# Fitting a nanobody to a helical face of a DUF2624 protein

A phenylalanine near the target's C-terminus lay in a helical patch of aromatic and aliphatic side chains, with a few polar and charged neighbours. This patch was the nanobody's site on a DUF2624 domain-containing protein from Bacillaceae.

Target sequence, possibly one domain of the protein: MKIFENIINHKINNITSTELLKYSKQFKIKITNEEAVKLANHLNGRKVNIFKPNERAQLIREVAKLTSPATAKELNDLFNLFAEQ

Starting nanobody: QVQLQESGGGLVQPGGSLRLSCAASGFTFIFYVMSWVRQAPGEGREWVSYISIRGTTTYYADSVKGRFTIARDNVKNTLYLLMDSLKSDDTAVYYCARAASIRIKGRSLSGYGVWGQGTQVTVSS

Co-folded model of the target and the binder:
Amino acid sequence: MKIFENIINHKINNITSTELLKYSKQFKIKITNEEAVKLANHLNGRKVNIFKPNERAQLIREVAKLTSPATAKELNDLFNLFAEQ
Amino acid sequence: QVQLQESGGGLVQPGGSLRLSCAASGFTFIFYVMSWVRQAPGEGREWVSYISIRGTTTYYADSVKGRFTIARDNVKNTLYLLMDSLKSDDTAVYYCARAASIRIKGRSLSGYGVWGQGTQVTVSS
């Protein structure tokens, strides 16, 4: 059973802007309130599996367009941390 | 509030077994590497074991390798240490410890920022 992956993917695909801002502080990822709203709206109801490299890469490209390349890099590093463990 | 609460310690004979539990609350358990650390009387803290956030990769100090098993239940937010073939040298207070941040893993004690109050394990000859 892939309990860990299911929990992470579910959080990502159902994340609110409030949760995004909370986790960004915990993970030291810079994101504005406006960016958090844009990201939450983009992610909500998606079925992305960040543990599949091609789906993860596509999501990160979308994040770079919605926020910035710097924020996307920080998020990619976080997703790689979860994928490697 | 962030809390770790150990249980399951006690008095056992050499060669005996114990199962320690650590209940986590007040934080998102699945984000953090977790460790067991012990402190024998009059000694400093000694790292015992850590477990990856998935629960699939485990690491042990040489002194306990082959005898101790670390596990985590990411549904129940609980960390475990199964201790077999206990020796008098295993007598210590055992602490559950959470990594100070999600980016930290490993055996360095300075990497752990949340600690339980400990549970006493006594192995009497």

All structures and changes in binding described here were computed, and none was measured. Residues were numbered sequentially along each chain, not by an antibody scheme.

At the start, the binder rested on the patch through I30 and F31 in CDR1, I53 and R54 in CDR2, and I102 in CDR3. Both F31 and I53 touched that phenylalanine, target F82. Each step edited the best binder so far, called the reference, and was compared with it.

## The anchors of the three loops

In step 1, R54→Y was predicted to weaken binding. The CDR2 arginine had lain against target F4 and Q85, formed a salt bridge with E5 and hydrogen-bonded to the backbone of Q85. The variant could not be placed reliably, but losing the charge that paired with target E5 was a plausible cause.

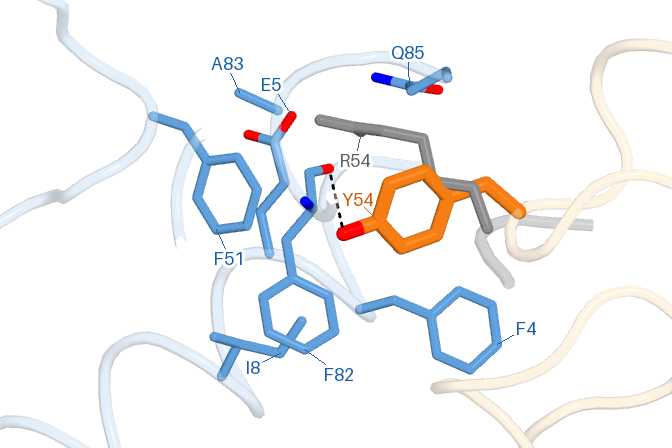
R54→Y near target F4, E5 and Q85, with the old side chain gray, the new one orange and target residues blue. Dashes in these pictures mark polar contacts in a single prediction; the text goes by what most predictions agree on, which may be fewer bonds.

Step 2 concerned I30→Y, and modelled binding worsened. The isoleucine had nestled against target F4, I7 and I8, whereas tyrosine gave no dependable pose. Its ring was probably too large for that stretch of helix.

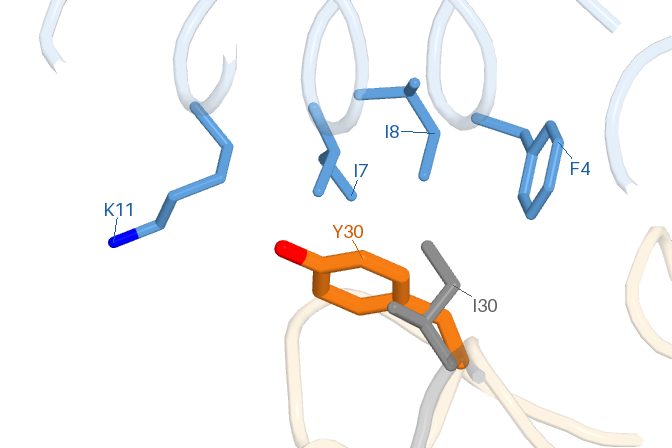
I30→Y beside target F4, I7, I8 and K11.

As for S52→A in step 3, predicted binding was about the same, and the reference stayed. Both side chains only grazed target Q85, so the serine hydroxyl apparently contributed little.

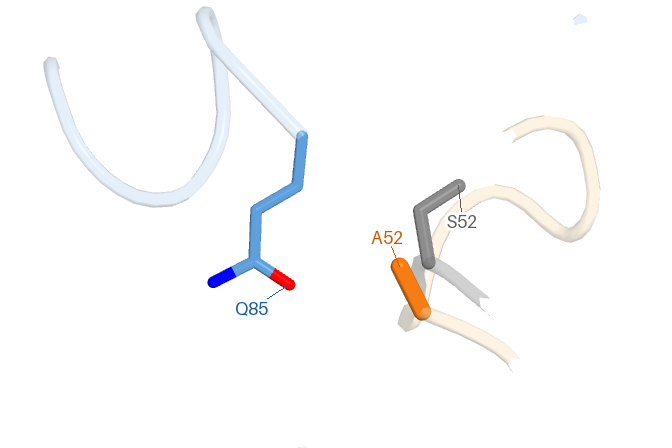
S52→A beside target Q85.

The computed verdict on I102→S in step 4 was weaker binding. This CDR3 isoleucine had leaned on target F27 and L78. A small polar serine would cover those oily side chains poorly, which may explain why no convincing complex emerged.

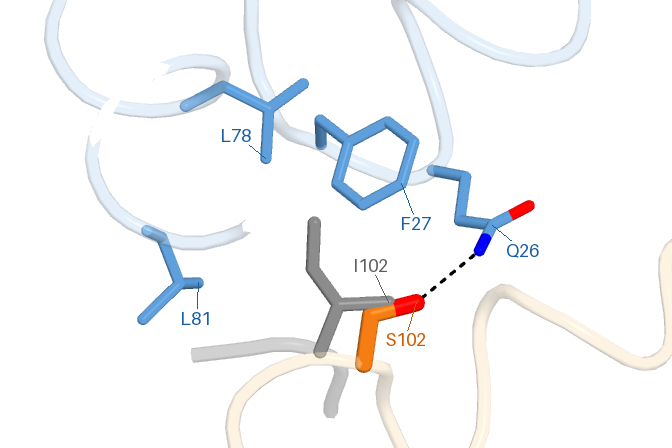
I102→S near target F27, L78 and L81.

Once F31→Y was made in step 5, the binder was expected to grip more loosely than the reference. The phenylalanine had sat among target I8, Y23, F27 and F82. Tyrosine's placement was uncertain, perhaps because its added hydroxyl lacked room or a partner in this largely nonpolar pocket.

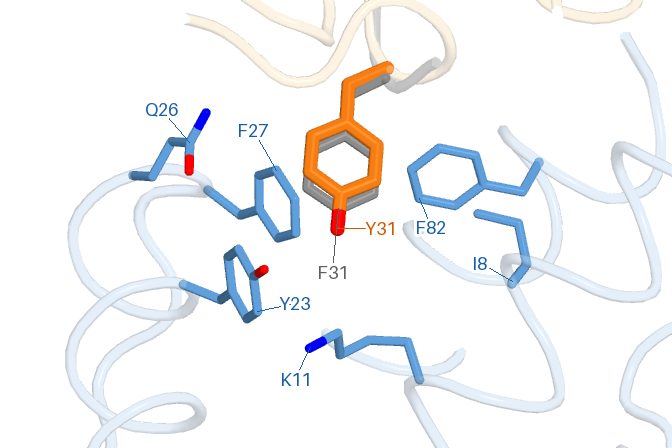
F31→Y among target I8, Y23, F27 and F82.

On the prediction for step 6, F31→M made binding weaker. Methionine offered the same pocket a flexible hydrophobic chain, yet gave no settled pose, suggesting that the flat ring mattered too.

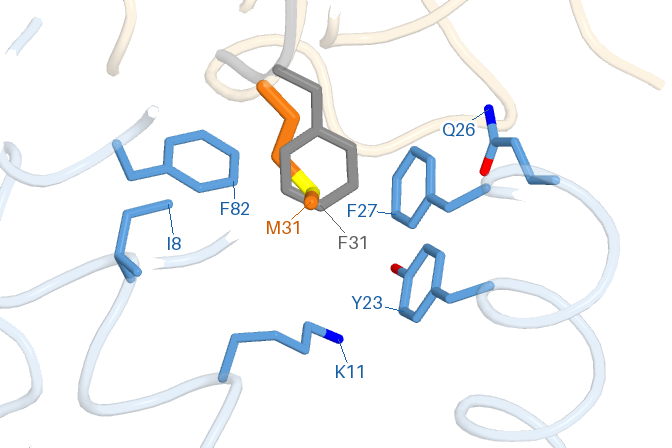
F31→M among target I8, Y23, F27 and F82.

## CDR1 and CDR3 on the hydrophobic patch

Step 7 brought I30→V + R103→A, and predicted binding improved greatly, making this the new reference. Valine kept the contacts with target F4, I7 and I8. The arginine had only brushed target L81, and alanine brushed both F27 and L81.

Elsewhere, binder T28 and F31 gained contact with target K11, and binder Y32 with target Q26, while F31 left target F27. A shorter side chain, or one fewer positive charge, may have let the loops settle differently, but neither edit could be credited alone.

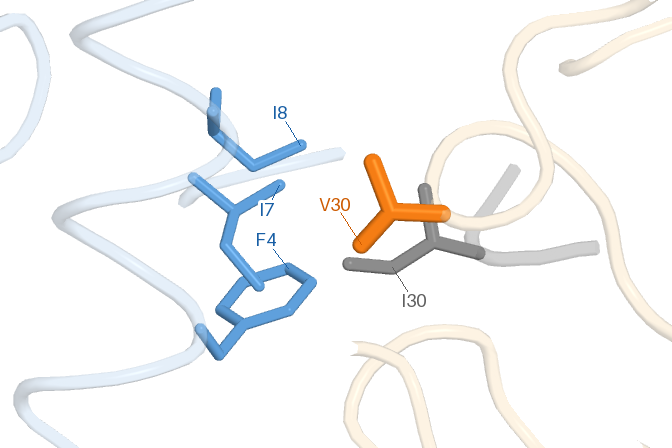
I30→V beside target F4, I7 and I8.

When F31→M was tried on this reference in step 8, modelled binding suffered badly. The ring had been touching target I8, K11, Y23 and F82, and without it the binder again had no trustworthy placement.

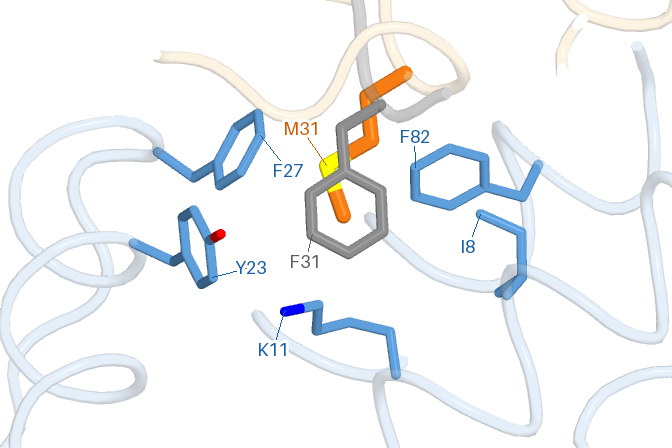
F31→M among target I8, K11, Y23 and F82.

For F31→I in step 9, the predicted verdict was much weaker binding, with the pose unresolved. Isoleucine, shorter and branched near the backbone, presumably could not span the pocket as the ring had.

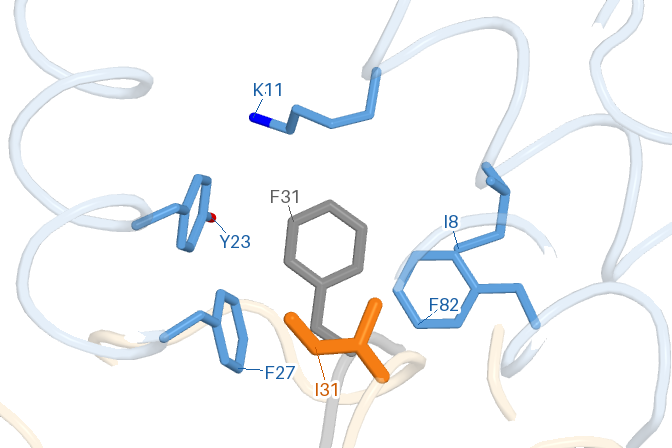
F31→I among target I8, K11, Y23 and F82.

With I102→V in step 10, the binder was expected to hold about as tightly as the reference, which was retained. Isoleucine had touched target L78 and F82, while valine touched L81 and F82. Binder F31 and Y32 gained target F27, and binder T28 gained target Y23, but binder Y32 and S101 lost target Q26. These exchanges seemed to cancel.

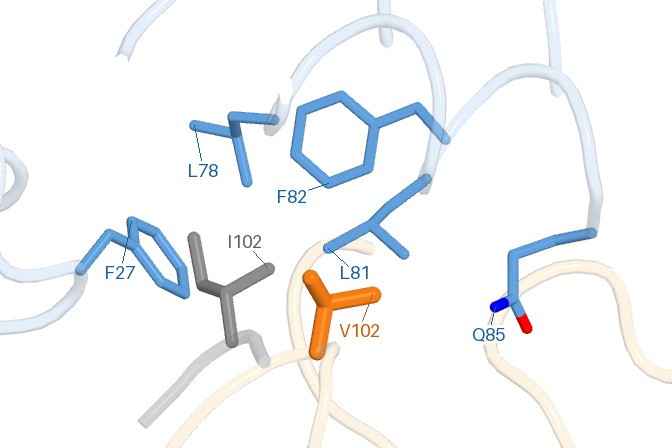
I102→V near target L78, L81 and F82.

In step 11, V30→F + S52→N was predicted to make binding far weaker. Valine had fitted against target F4, I7 and I8, serine had skimmed target Q85, and the variant had no reliable pose. Crowding at binder position 30 would agree with the earlier tyrosine result, although the asparagine's share was unknown.

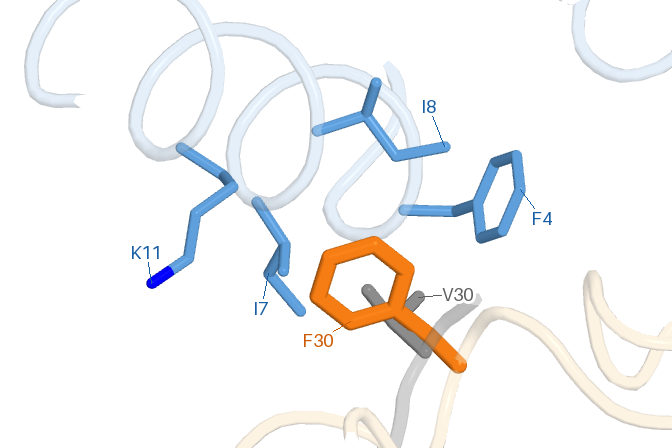
V30→F beside target F4, I7, I8 and K11.

Step 12 paired I102→D + A103→F, and computed binding worsened sharply, leaving no credible complex. A charge replaced the isoleucine that had covered target L78 and F82, and a bulky ring replaced the alanine near target F27 and L81. Either could have been responsible.

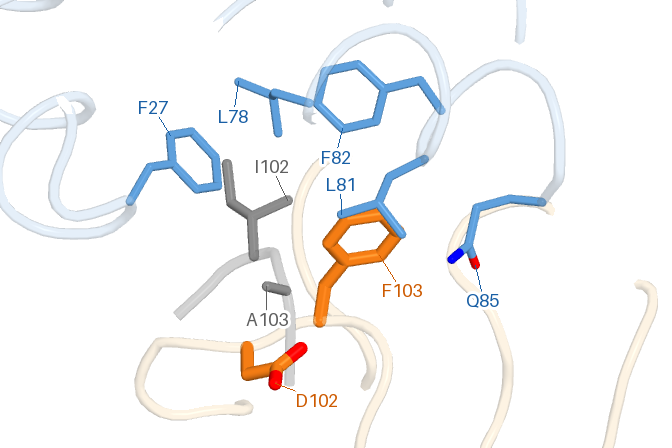
I102→D + A103→F laid onto the earlier design's pose, near target F27, L78, L81 and F82.

## CDR2 and the target's C-terminus

With I53→S in step 13, predicted binding suffered. Isoleucine had pressed against target F4, F82 and Q85, whereas serine made hydrogen bonds to Q85, including one through the backbone. Binder S101 also lost target Q26. The new bonds, which would compete with water, apparently did not repay the lost hydrophobic contact.

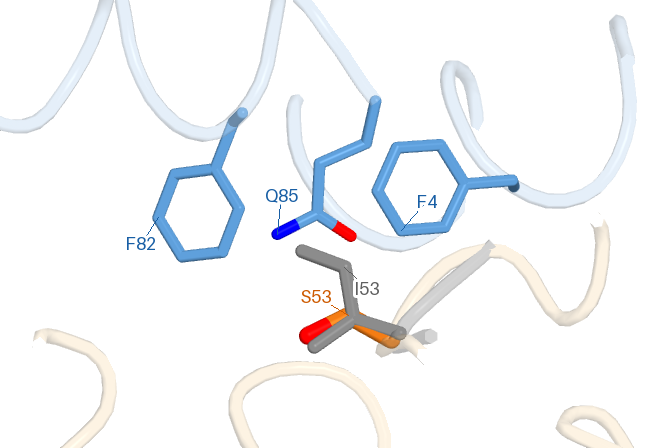
I53→S beside target F4, F82 and Q85.

The modelled verdict on S52→L in step 14 was improved binding, and the edit joined the reference. Leucine, like serine, scarcely reached target Q85, but neighbouring binder I53 regained a backbone hydrogen bond to it. The benefit may therefore have been indirect, through the seating of the loop.

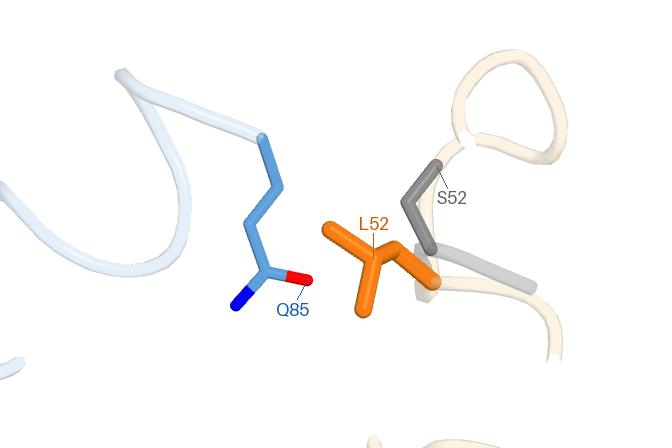
S52→L beside target Q85.

## Around target K11, Y23 and Q26

Once T28→D + Y32→Q was made in step 15, the expected grip was far looser. Like threonine, aspartate touched target K11 and hydrogen-bonded to Y23, and it added packing against Y23 and salt bridges to K11 and K22. Glutamine hardly reached target Q26, whereas tyrosine had rested on Y23 and Q26 and hydrogen-bonded to the latter.

Binder S101, I102 and A103 lost contacts too. The edits were not separated, but the new salt bridges were evidently not enough to offset what the pair cost.

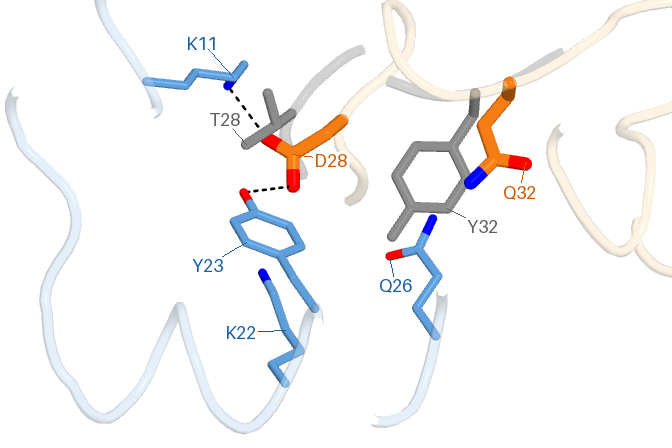
T28→D + Y32→Q near target K11, K22, Y23 and Q26.

In step 16, F31→M was predicted to weaken binding. Methionine kept only target K11, giving up I8, Y23 and F82. Binder T28 and Y32 lost their hydrogen bonds, while S101 gained one to target Q26 and binder A103 reached target L81. The ring thus seemed to support its CDR1 neighbours as well as fill the pocket.

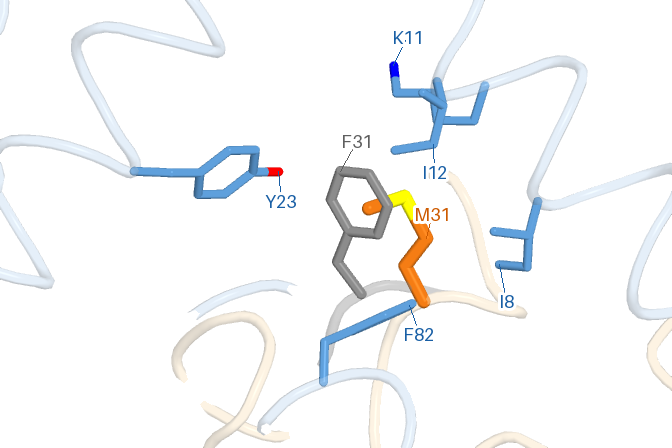
F31→M among target I8, K11, I12, Y23 and F82.

Step 17 turned to S101→D, and modelled binding worsened greatly. Serine had sat against target Q26, which aspartate only grazed. Binder Y32 lost its packing with target Y23 and Q26, and binder A103 with target F27. A larger, charged group may have disturbed this shared surface.

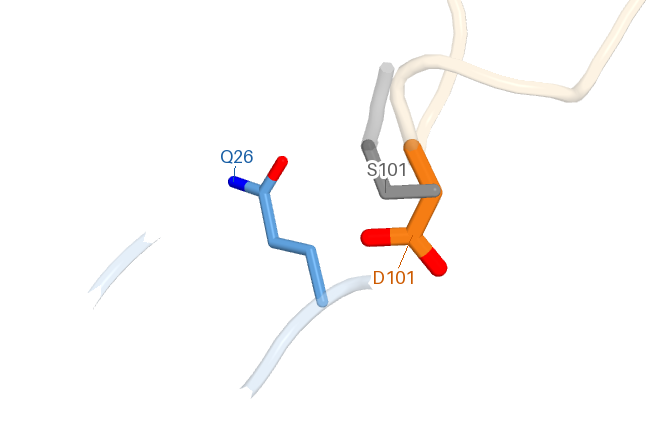
S101→D beside target Q26.

## Further along CDR3

As for K105→G in step 18, predicted binding improved, and the edit was kept. Neither residue held a lasting contact with the target. However, binder A103 moved from target F27 to L81 and F82, and binder I104 gained target L81, while binder Y32 and S101 lost packing with target Y23 and Q26 respectively. Glycine's flexibility, or removal of the charge, may have let CDR3 lie closer to the C-terminal helix.

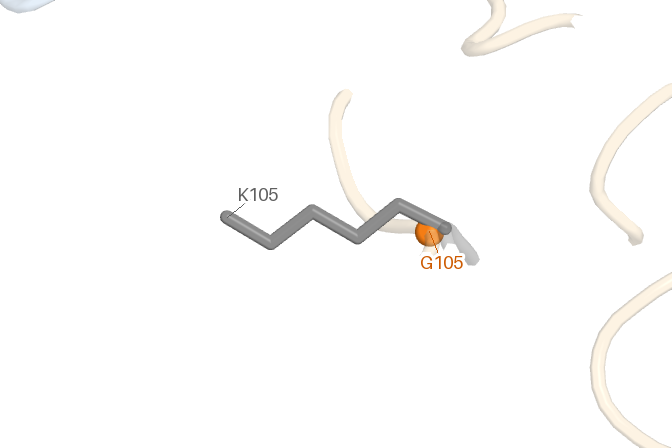
K105→G, with no target residue near enough to be drawn.

## What this target wanted from a binder

The best design carried I30→V + S52→L + R103→A + K105→G. It was predicted to bind far better than the start, with a confidently modelled interface.

Final nanobody: QVQLQESGGGLVQPGGSLRLSCAASGFTFVFYVMSWVRQAPGEGREWVSYILIRGTTTYYADSVKGRFTIARDNVKNTLYLLMDSLKSDDTAVYYCARAASIAIGGRSLSGYGVWGQGTQVTVSS

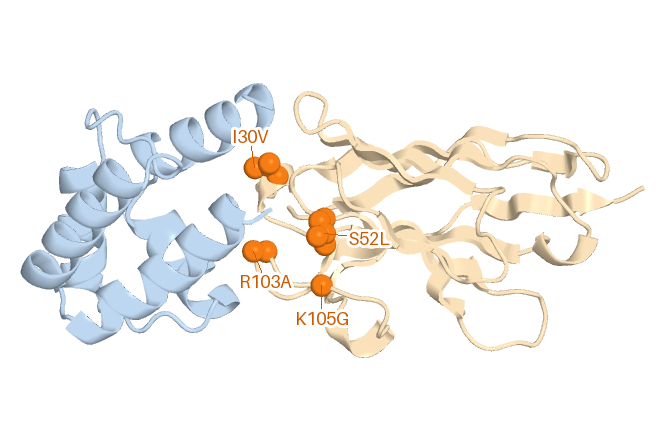
The whole final complex, with the target pale blue, the binder pale orange and side chains that differ from the start as orange spheres.

The predictions favored a closely fitted hydrophobic centre. Binder position 31 called for phenylalanine against target I8, K11, Y23 and F82, since tyrosine, methionine and isoleucine all fared worse. Isoleucine or valine suited binder positions 30 and 102, and isoleucine suited position 53. Around these, the favored design kept R54 paired with target E5, and binder T28 and Y32 hydrogen-bonded to target Y23 and Q26.

Every predicted gain involved a position with little or no direct contact, leaving leucine at 52, glycine at 105 and alanine at 103, the last introduced together with valine at 30. Binder A103 and I104 ended up extending the hydrophobic contact over target L81. The predictions argued against aromatic bulk at binder position 30, polar residues at 53 or 102, aspartate at 101, and trading established packing for new polar bonds.